The surface covered by the binder was a largely hydrophobic stretch of helix and strand, bordered by tyrosines and charged side chains, on a nucleotidyltransferase domain-containing protein from Staphylococcus haemolyticus. The binder was a three-helix miniprotein of 76 residues. All structures and changes in binding described here came from computation, not experiment.

The target sequence was: MYLQGSYRNNTNIFGSSDVDIVVQSNATFFSNISKLEAYERKIYNQTFDEATYTWRYFKNDVIKTLQYAFGSSNVEIGNKSIKIFTEDYEADVIPCFEYRNYLSFGNSEEDREYIPGIKFFTTDKGESIINYPKKHYVFGVDKNERTNNYYKPTIRIFKNIKKQLIKKKELQKK

The starting binder sequence was: DREQLIFILMIDLLILYLILRQSGLNVSPEEFKEIARSLFKAFFAENGVDDVNDEEFEEFWKKFEKILSKIDERRR

Predicted starting complex, target first:
């Protein structure tokens, strides 16, 4: 399991704040497999079990943690994001899961290609929203790795998501 | 600015702490402090700030630790 938090530079996802903090849980991921051939979907379904983890548990725990940290009056629970206010700063926090838009799938990892994104759900109706951030940091700790009695921290930067999509679309036209 | 980066990092580390506890990983307070120290330095470096020192981290950690203590008491 890979745990991550992320920060998006220059552009927030919802246009209401200069800072979007995307917090991705790796407890599960969501997939679009509609572009796969029937045999690829069969291999996919044999490889992964359907997840039982719910977004409500993750989102509610994030809300409670932020309310304890900043005070309930400084945390606004929106339909799409959790907004945090201080005297000098504000941020939108978006709890989400990994989203994989699969282009191909097979038994070996080299046959598994997908467009990475995020998926989260609205508070009111539980409607899903899928986004492909231009750039974000992934904060995390590798689940099975220790360094000198400590977990190894990681920061990764995802870039060029649009470029990857254009390249994959060109290959699909064959 | 530097204070905005600290604000963002505070949010990220709080939520990382939550995720680690929910995932059943046994992370001691000492282990989490070292994770936070490494992420503090790396986060500022990725945002073009190379001159953070241990005193700045300890000041940050002092504030963060107070928040964690409050969260742990209230969850019980």
């Amino acid at each position: 399991m890979y745990l991550q938090g992320s920060y998006r530079n220059n552009t927030n996802i919802f246009g209401s704040s200069d800072v979007d903090i995307v917090v991705q849980s790796n407890a599960t991921f969501f997939s679009n497999i509609s572009k796969l051939e029937a045999y690829e979907r069969k291999i996919y379904n044999q490889t992964f079990d359907e997840a039982t983890y719910t977004w409500r548990y993750f989102k509610n725990d994030v809300i409670k943690t932020l309310q304890y940290a900043f005070g309930s009056s400084n945390v606004e629970i929106g339909n799409k994001s959790i907004k945090i206010f201080t005297e000098d700063y504000e941020a939108d926090v978006i709890p989400c899961f990994e989203y994989r838009n699969y282009l191909s799938f097979g038994n070996s990892e080299e046959d598994r290609e997908y467009i990475p994104g995020i998926k989260f759900f609205t508070t009111d109706k539980g409607e899903s929203i899928i986004n492909y951030p231009k750039k974000h940091y992934v904060f995390g700790v590798d689940k099975n790795e220790r360094t000198n009695n400590y977990y190894k921290p990681t920061i990764r930067i995802f870039k060029n998501i649009k470029k990857q999509l254009i390249k994959k679309k060109e290959l699909q036209k064959k | 600015d530097r204070e905005q980066l600290i604000f963002i990092l505070m949010i990220d580390l709080l939520i990382l702490y939550l995720i680690l506890r929910q995932s059943g990983l046994n992370v001691s307070p000492e282990e989490f402090k070292e994770i936070a120290r490494s992420l503090f330095k790396a986060f500022f470096a990725e945002n073009g700030v190379d001159d953070v020192n241990d005193e700045e981290f300890e000041e940050f950690w002092k504030k963060f630790e107070k928040i964690l203590s409050k969260i742990d008491e209230r969850r019980r």

Helix 1 of the binder ran through the centre of the interface, setting F7, I11 and L14 around target F70, with I15 and L18 against target V62. Helix 2 covered the region around target F139 and I155, and helix 3 rested on target Y68 and A69. Each trial was compared with the parent sequence, the best design up to that point, and its substitutions were carried forward only if it ranked higher.

Trial 1 combined D12L with I71W and ranked about level with the parent sequence. The leucine kept the aspartate's contact with target F139 and added I21, while the tryptophan touched target T65 as well as Y68. This wider packing brought no net benefit.

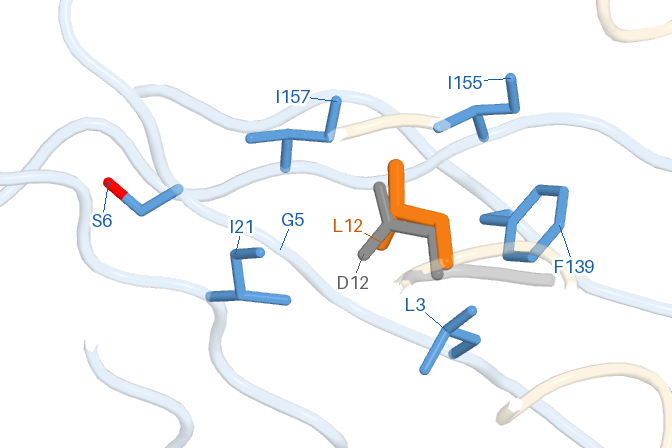
D12L is shown near target I21, F139 and I155, with the old side chain in gray, the new one in orange and target residues in blue. Here and below, any dashes link polar atoms that lie close in one sampled model; the description keeps to bonds found in a majority of the models.

In trial 2, L14E ranked far lower. The leucine had lain against target A69 and F70, and with glutamate in its place the binder could not be positioned reliably. The likely cause was the cost of stripping water from a carboxylate on a nonpolar patch that offered no compensating charge.

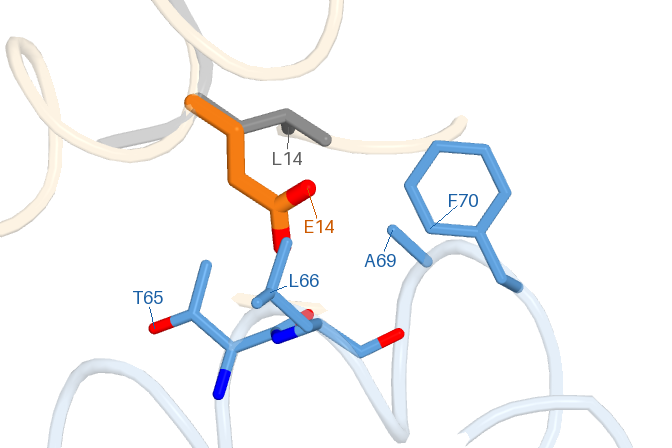
L14E is shown near target A69 and F70, with the variant laid onto the earlier design's pose.

Trial 3 introduced L14M, L16W, E46L and I71L, and the design ranked lower. In the parent sequence, binder L14 had met target A69 and F70, L16 had grazed target G140, E46 had made a backbone hydrogen bond with target Y137, and I71 had rested on target Y68. The variant had no dependable placement, and the loss could not be traced to any one substitution.

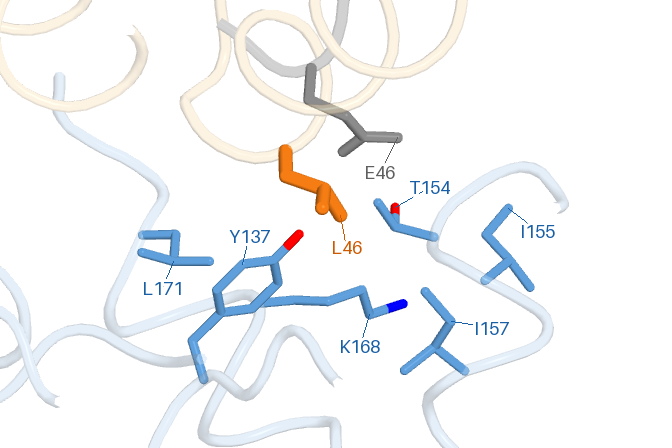
E46L is shown with target Y137, I155 and I157.

I71Y, tested alone in trial 4, ranked lower. The tyrosine in helix 3 retained target Y68 and reached A69, but binder I8 in helix 1 lost its contact with target I21. A local gain may therefore have come at the expense of the fit elsewhere.

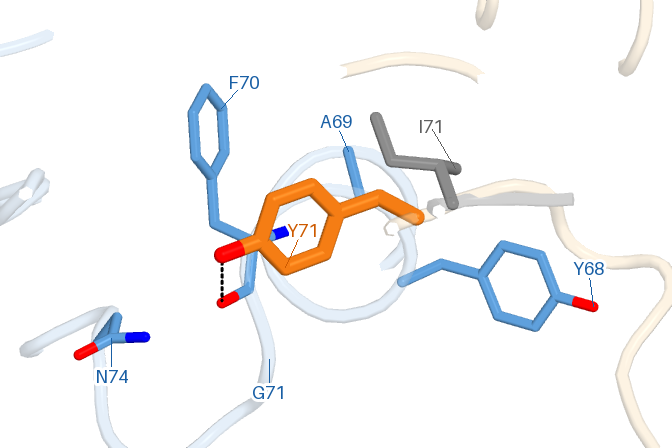
I71Y is shown beside target Y68 and A69, with the old binder laid onto the new pose.

Pairing E46N with R74K in trial 5 left the ranking essentially unchanged. The shorter asparagine only brushed target Y137, giving up the glutamate's hydrogen bond and packing, while lysine replaced arginine against target Y68. Binder Q4 gained a backbone hydrogen bond with target Y89. Either the lost contacts mattered little or other changes offset them.

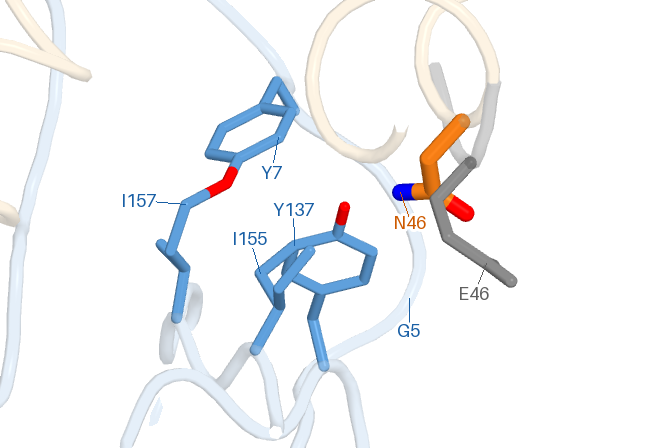
E46N is shown with target Y7, Y137 and I157.

Trial 6 made the substitution I11M, which ranked far lower. The isoleucine had sat among target I21, F70 and I84, and no reliable arrangement of the complex emerged with methionine. Since both residues are hydrophobic, the result suggested a need for shape as well, with a compact, branched side chain fitting where a longer, flexible one did not.

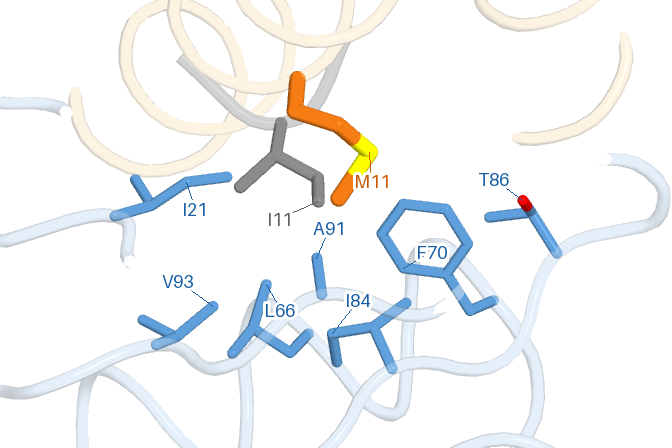
I11M is shown among target I21, F70 and I84.

With L14V, in trial 7, the design ranked far higher and became the parent sequence. Valine touched the same target residues as leucine, A69 and F70, but elsewhere binder M10 gained contact with target F70 and binder I71 with target T65. In this background, shortening the side chain while keeping it nonpolar plausibly let helices 1 and 3 settle more closely onto the target helix.

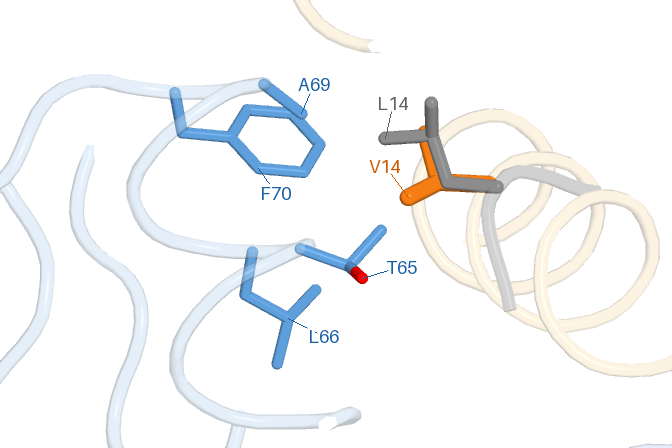
L14V is shown with target T65, L66, A69 and F70.

Trial 8 tested I8E, and the variant ranked lower. A hydrophobic contact with target V19 gave way to a carboxylate close to target D20, so repulsion between like charges was a likely cause. The binder also shifted, and although its Q4 and F7 found new contacts, its D1 lost a hydrogen bond and packing with target Y89.

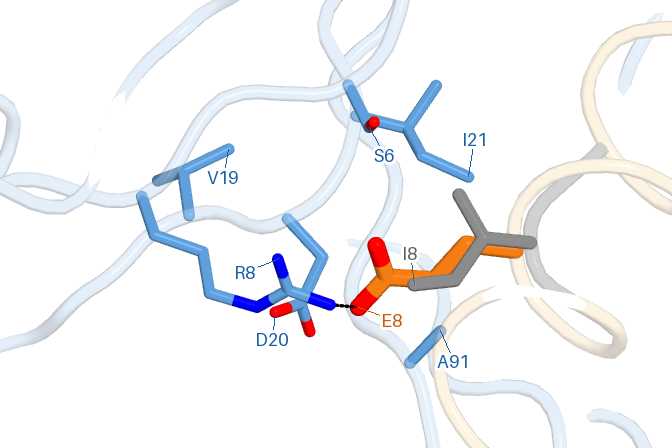
I8E is shown near target V19, D20 and I21.

L9V and E31I together ranked lower in trial 9. Binder L9 had lain against target F139, and binder E31 had formed a salt bridge with target R146 while touching Y150. Neither replacement held a steady contact, and the binder moved, losing further packing with target V141, Y150 and Y151. The share of each substitution in the loss was not resolved.

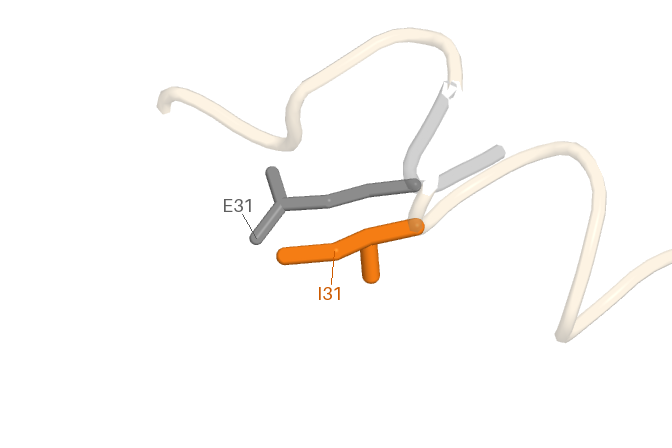
E31I is shown with the old binder laid onto the new pose and no target residue close enough to be drawn.

In trial 10, R74K alone ranked about the same as the parent sequence. Lysine, which shares arginine's positive charge and long aliphatic stem, preserved the contact with target Y68. Binder M10 left target F70, while binder E3 moved away from the like charge of target D88, two effects that may have cancelled.

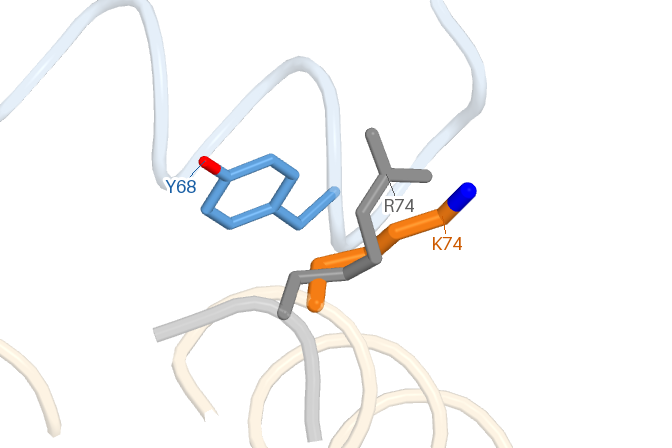
R74K is shown beside target Y68.

Trial 11 combined I19Q with R74G and ranked higher, so both were carried forward. Where isoleucine had only skimmed target V23, glutamine lay against target Q4 and G5 and hydrogen-bonded to the G5 backbone. Glycine exchanged the arginine's packing on target Y68 for a backbone hydrogen bond. The binder shifted toward target I161 and L165, giving up contacts with F139 and Y151. An amide is a natural partner for exposed backbone, but its effect could not be separated from that of the glycine.

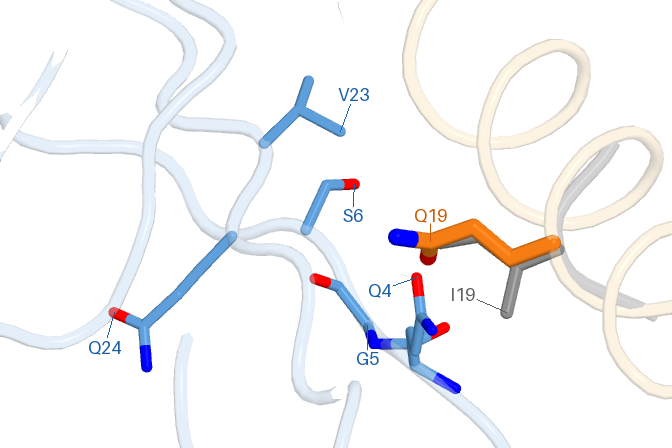
I19Q is shown near target Q4, G5 and V23, with the old binder laid onto the new pose.

V14Y and L20Y, in trial 12, produced no clear change in rank. Binder Y14 kept target A69 but lost F70, which binder F7 picked up as the pose shifted. Binder Y20 retained target L3 and traded L165 for V141. Position 14 could thus accommodate a large uncharged ring, at least alongside L20Y, which argued against a strict size limit there.

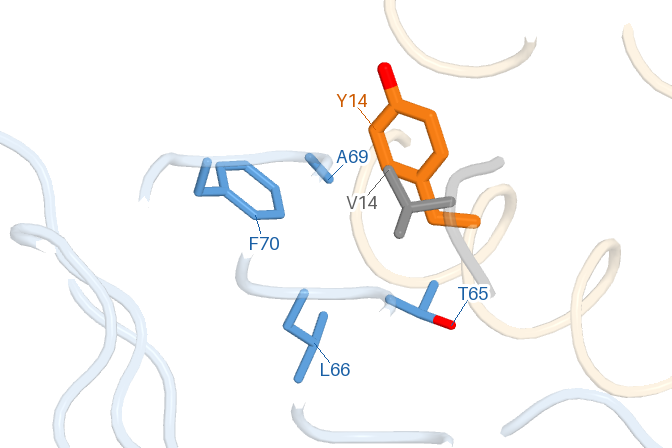
V14Y is shown with target T65, A69 and F70.

Trial 13 brought together V14I, S38T, E46Q and K70R, and it ranked on a par with the parent sequence. Isoleucine preserved the contacts with target A69 and F70, and binder position 38 remained marginal. Glutamine gave up a salt bridge with target R156 for a hydrogen bond to the backbone of target Y150, while arginine bonded to the backbone of target Y68 and A69. The binder shifted, with its polar contacts rearranged to no net advantage.

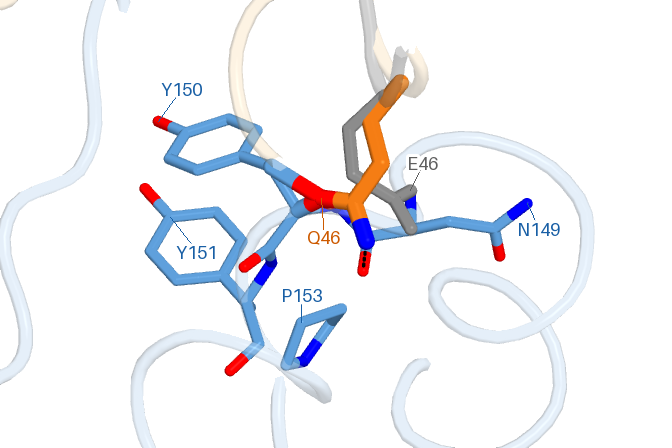
E46Q is shown near target Y150 and P153, with the old binder laid onto the new pose.

In trial 14, S38T with L39I ranked neither higher nor lower. The threonine made no lasting contact, and the isoleucine kept target I161 while exchanging I157 for F158. Binder A42 took up the contact with target I157, so the hydrophobic coverage by helix 2 appeared to be maintained.

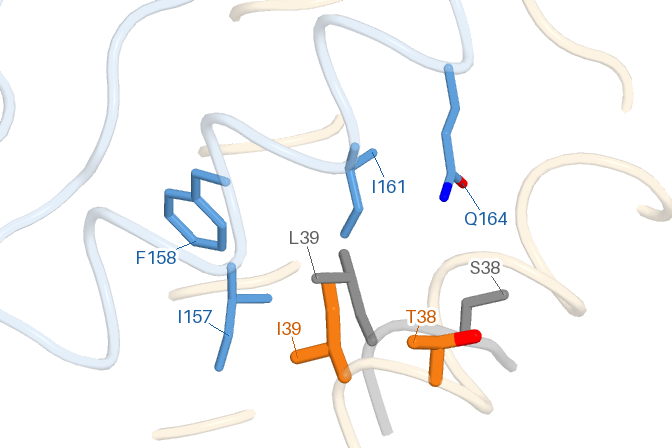
L39I and S38T are shown with target I157, F158, I161 and Q164.

Trial 15 isolated L39I, and the rank again held steady. The side chain stayed on target I161 and lost I157, suggesting that this part of helix 2 tolerated a change in hydrophobic shape.

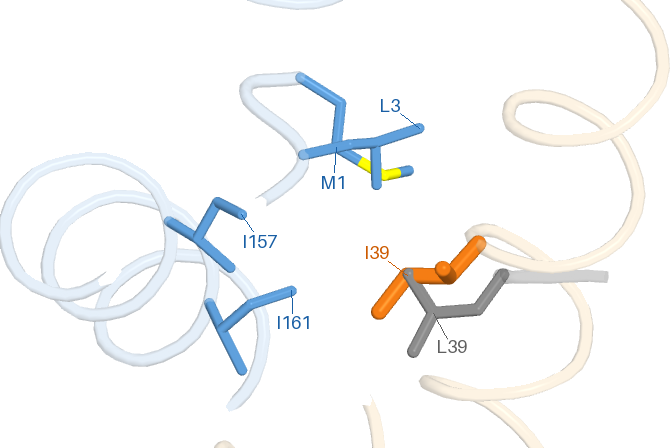
L39I is shown near target I157 and I161.

E3R and R75H, combined in trial 16, ranked about even with the parent sequence. Binder R3 stayed against target Y89 and gained a salt bridge with target D88. Binder H75 kept the contacts with target T65 and Y68 but lost the arginine's salt bridge with target D61. One ion pair may simply have compensated for the other.

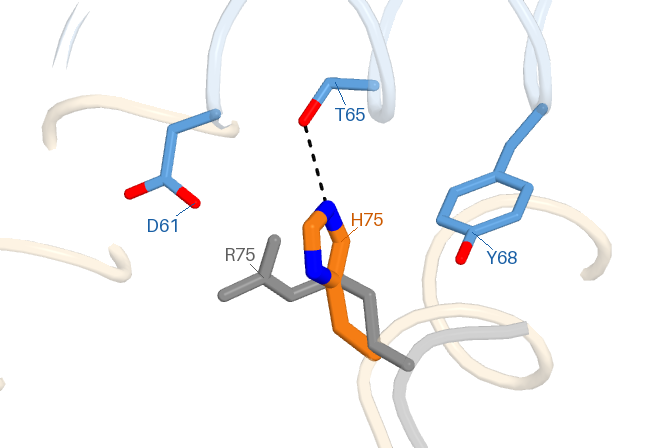
R75H is shown with target D61, T65 and Y68.

Trial 17 introduced D12M, L18R, I67K and R75F; the variant ranked higher and became the parent sequence. In helix 1, methionine packed against target I13, I21 and F139, where aspartate had made only glancing contacts. Binder R18 lost the leucine's contact with target V62 but formed a salt bridge with target D61, taking over the pairing formerly made by binder R75. In helix 3, F75 lay along target D61, K64, T65 and Y68, and K67 kept the contact with target A69 while hydrogen-bonding to its backbone and reaching target F70.

The binder also moved away from target L165 and gained packing on target I21, L66 and V141. Fuller hydrophobic coverage with a positive charge still beside target D61 was a reasonable explanation, although no single substitution could be credited.

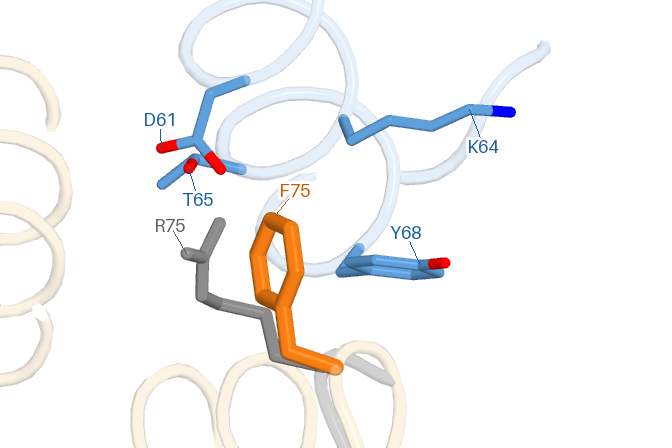
R75F is shown beside target D61, K64, T65 and Y68, with the old binder laid onto the new pose.

In trial 18, E3P with N47I made no appreciable difference to the rank. Proline kept the contact with target Y89, and isoleucine reached target L165 from a position that had lacked a steady partner. Binder Q4 and L39 also gained contacts, but binder D1 lost its hold on target Y89, perhaps offsetting these additions.

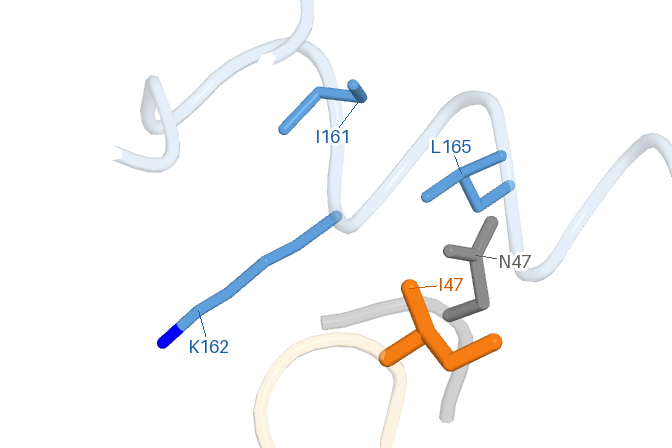
N47I is shown near target I161, K162 and L165.

The best design overall was that of trial 17, which carried D12M, L14V, L18R, I19Q, I67K, R74G and R75F. It ranked far higher than the starting design, and its interface was predicted with confidence.

Its sequence was: DREQLIFILMIMLVILYRQLRQSGLNVSPEEFKEIARSLFKAFFAENGVDDVNDEEFEEFWKKFEKKLSKIDEGFR

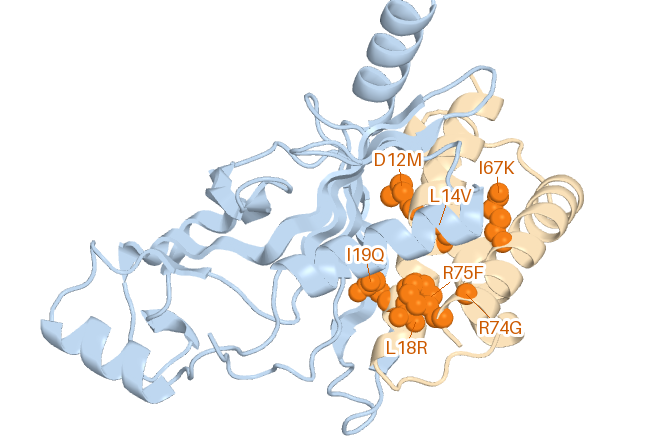
The whole final complex is shown with the target in pale blue, the binder in pale orange and the side chains that differ from the start as orange spheres.

Taken together, the predictions favored a binder with a continuous hydrophobic face on helix 1, in which F7, I8, I11, M12, V14 and I15 covered the target around I13, I21, L66, A69, F70 and I84. The clearest preferences were for isoleucine over methionine at binder position 11 and valine over leucine at position 14, although isoleucine and tyrosine were tolerated at 14 in combination with other substitutions. Further along this helix, polar residues accompanied the higher rankings: arginine at 18 paired with target D61, and glutamine at 19 supplied a hydrogen bond, to target T11 in the best design. On helix 3, K67 and G74 bonded to target A69 and Y68, while I71 and F75 covered the same target helix. The new residues at 12, 18, 19, 67, 74 and 75 were supported only in groups. Helix 2 added hydrophobic contacts through I35, L39 and F43, and accepted conservative changes at 38, 39 and 46.

The predictions disfavored glutamate at binder position 14, against nonpolar target A69 and F70, and at position 8, beside acidic target D20. They also disfavored tyrosine at binder position 71 and the joint loss of the contacts made by L9 and E31. Extra contacts at the rim often left the ranking unchanged, whereas the largest changes in predicted binding came from the shape and charge of the side chains facing target F70.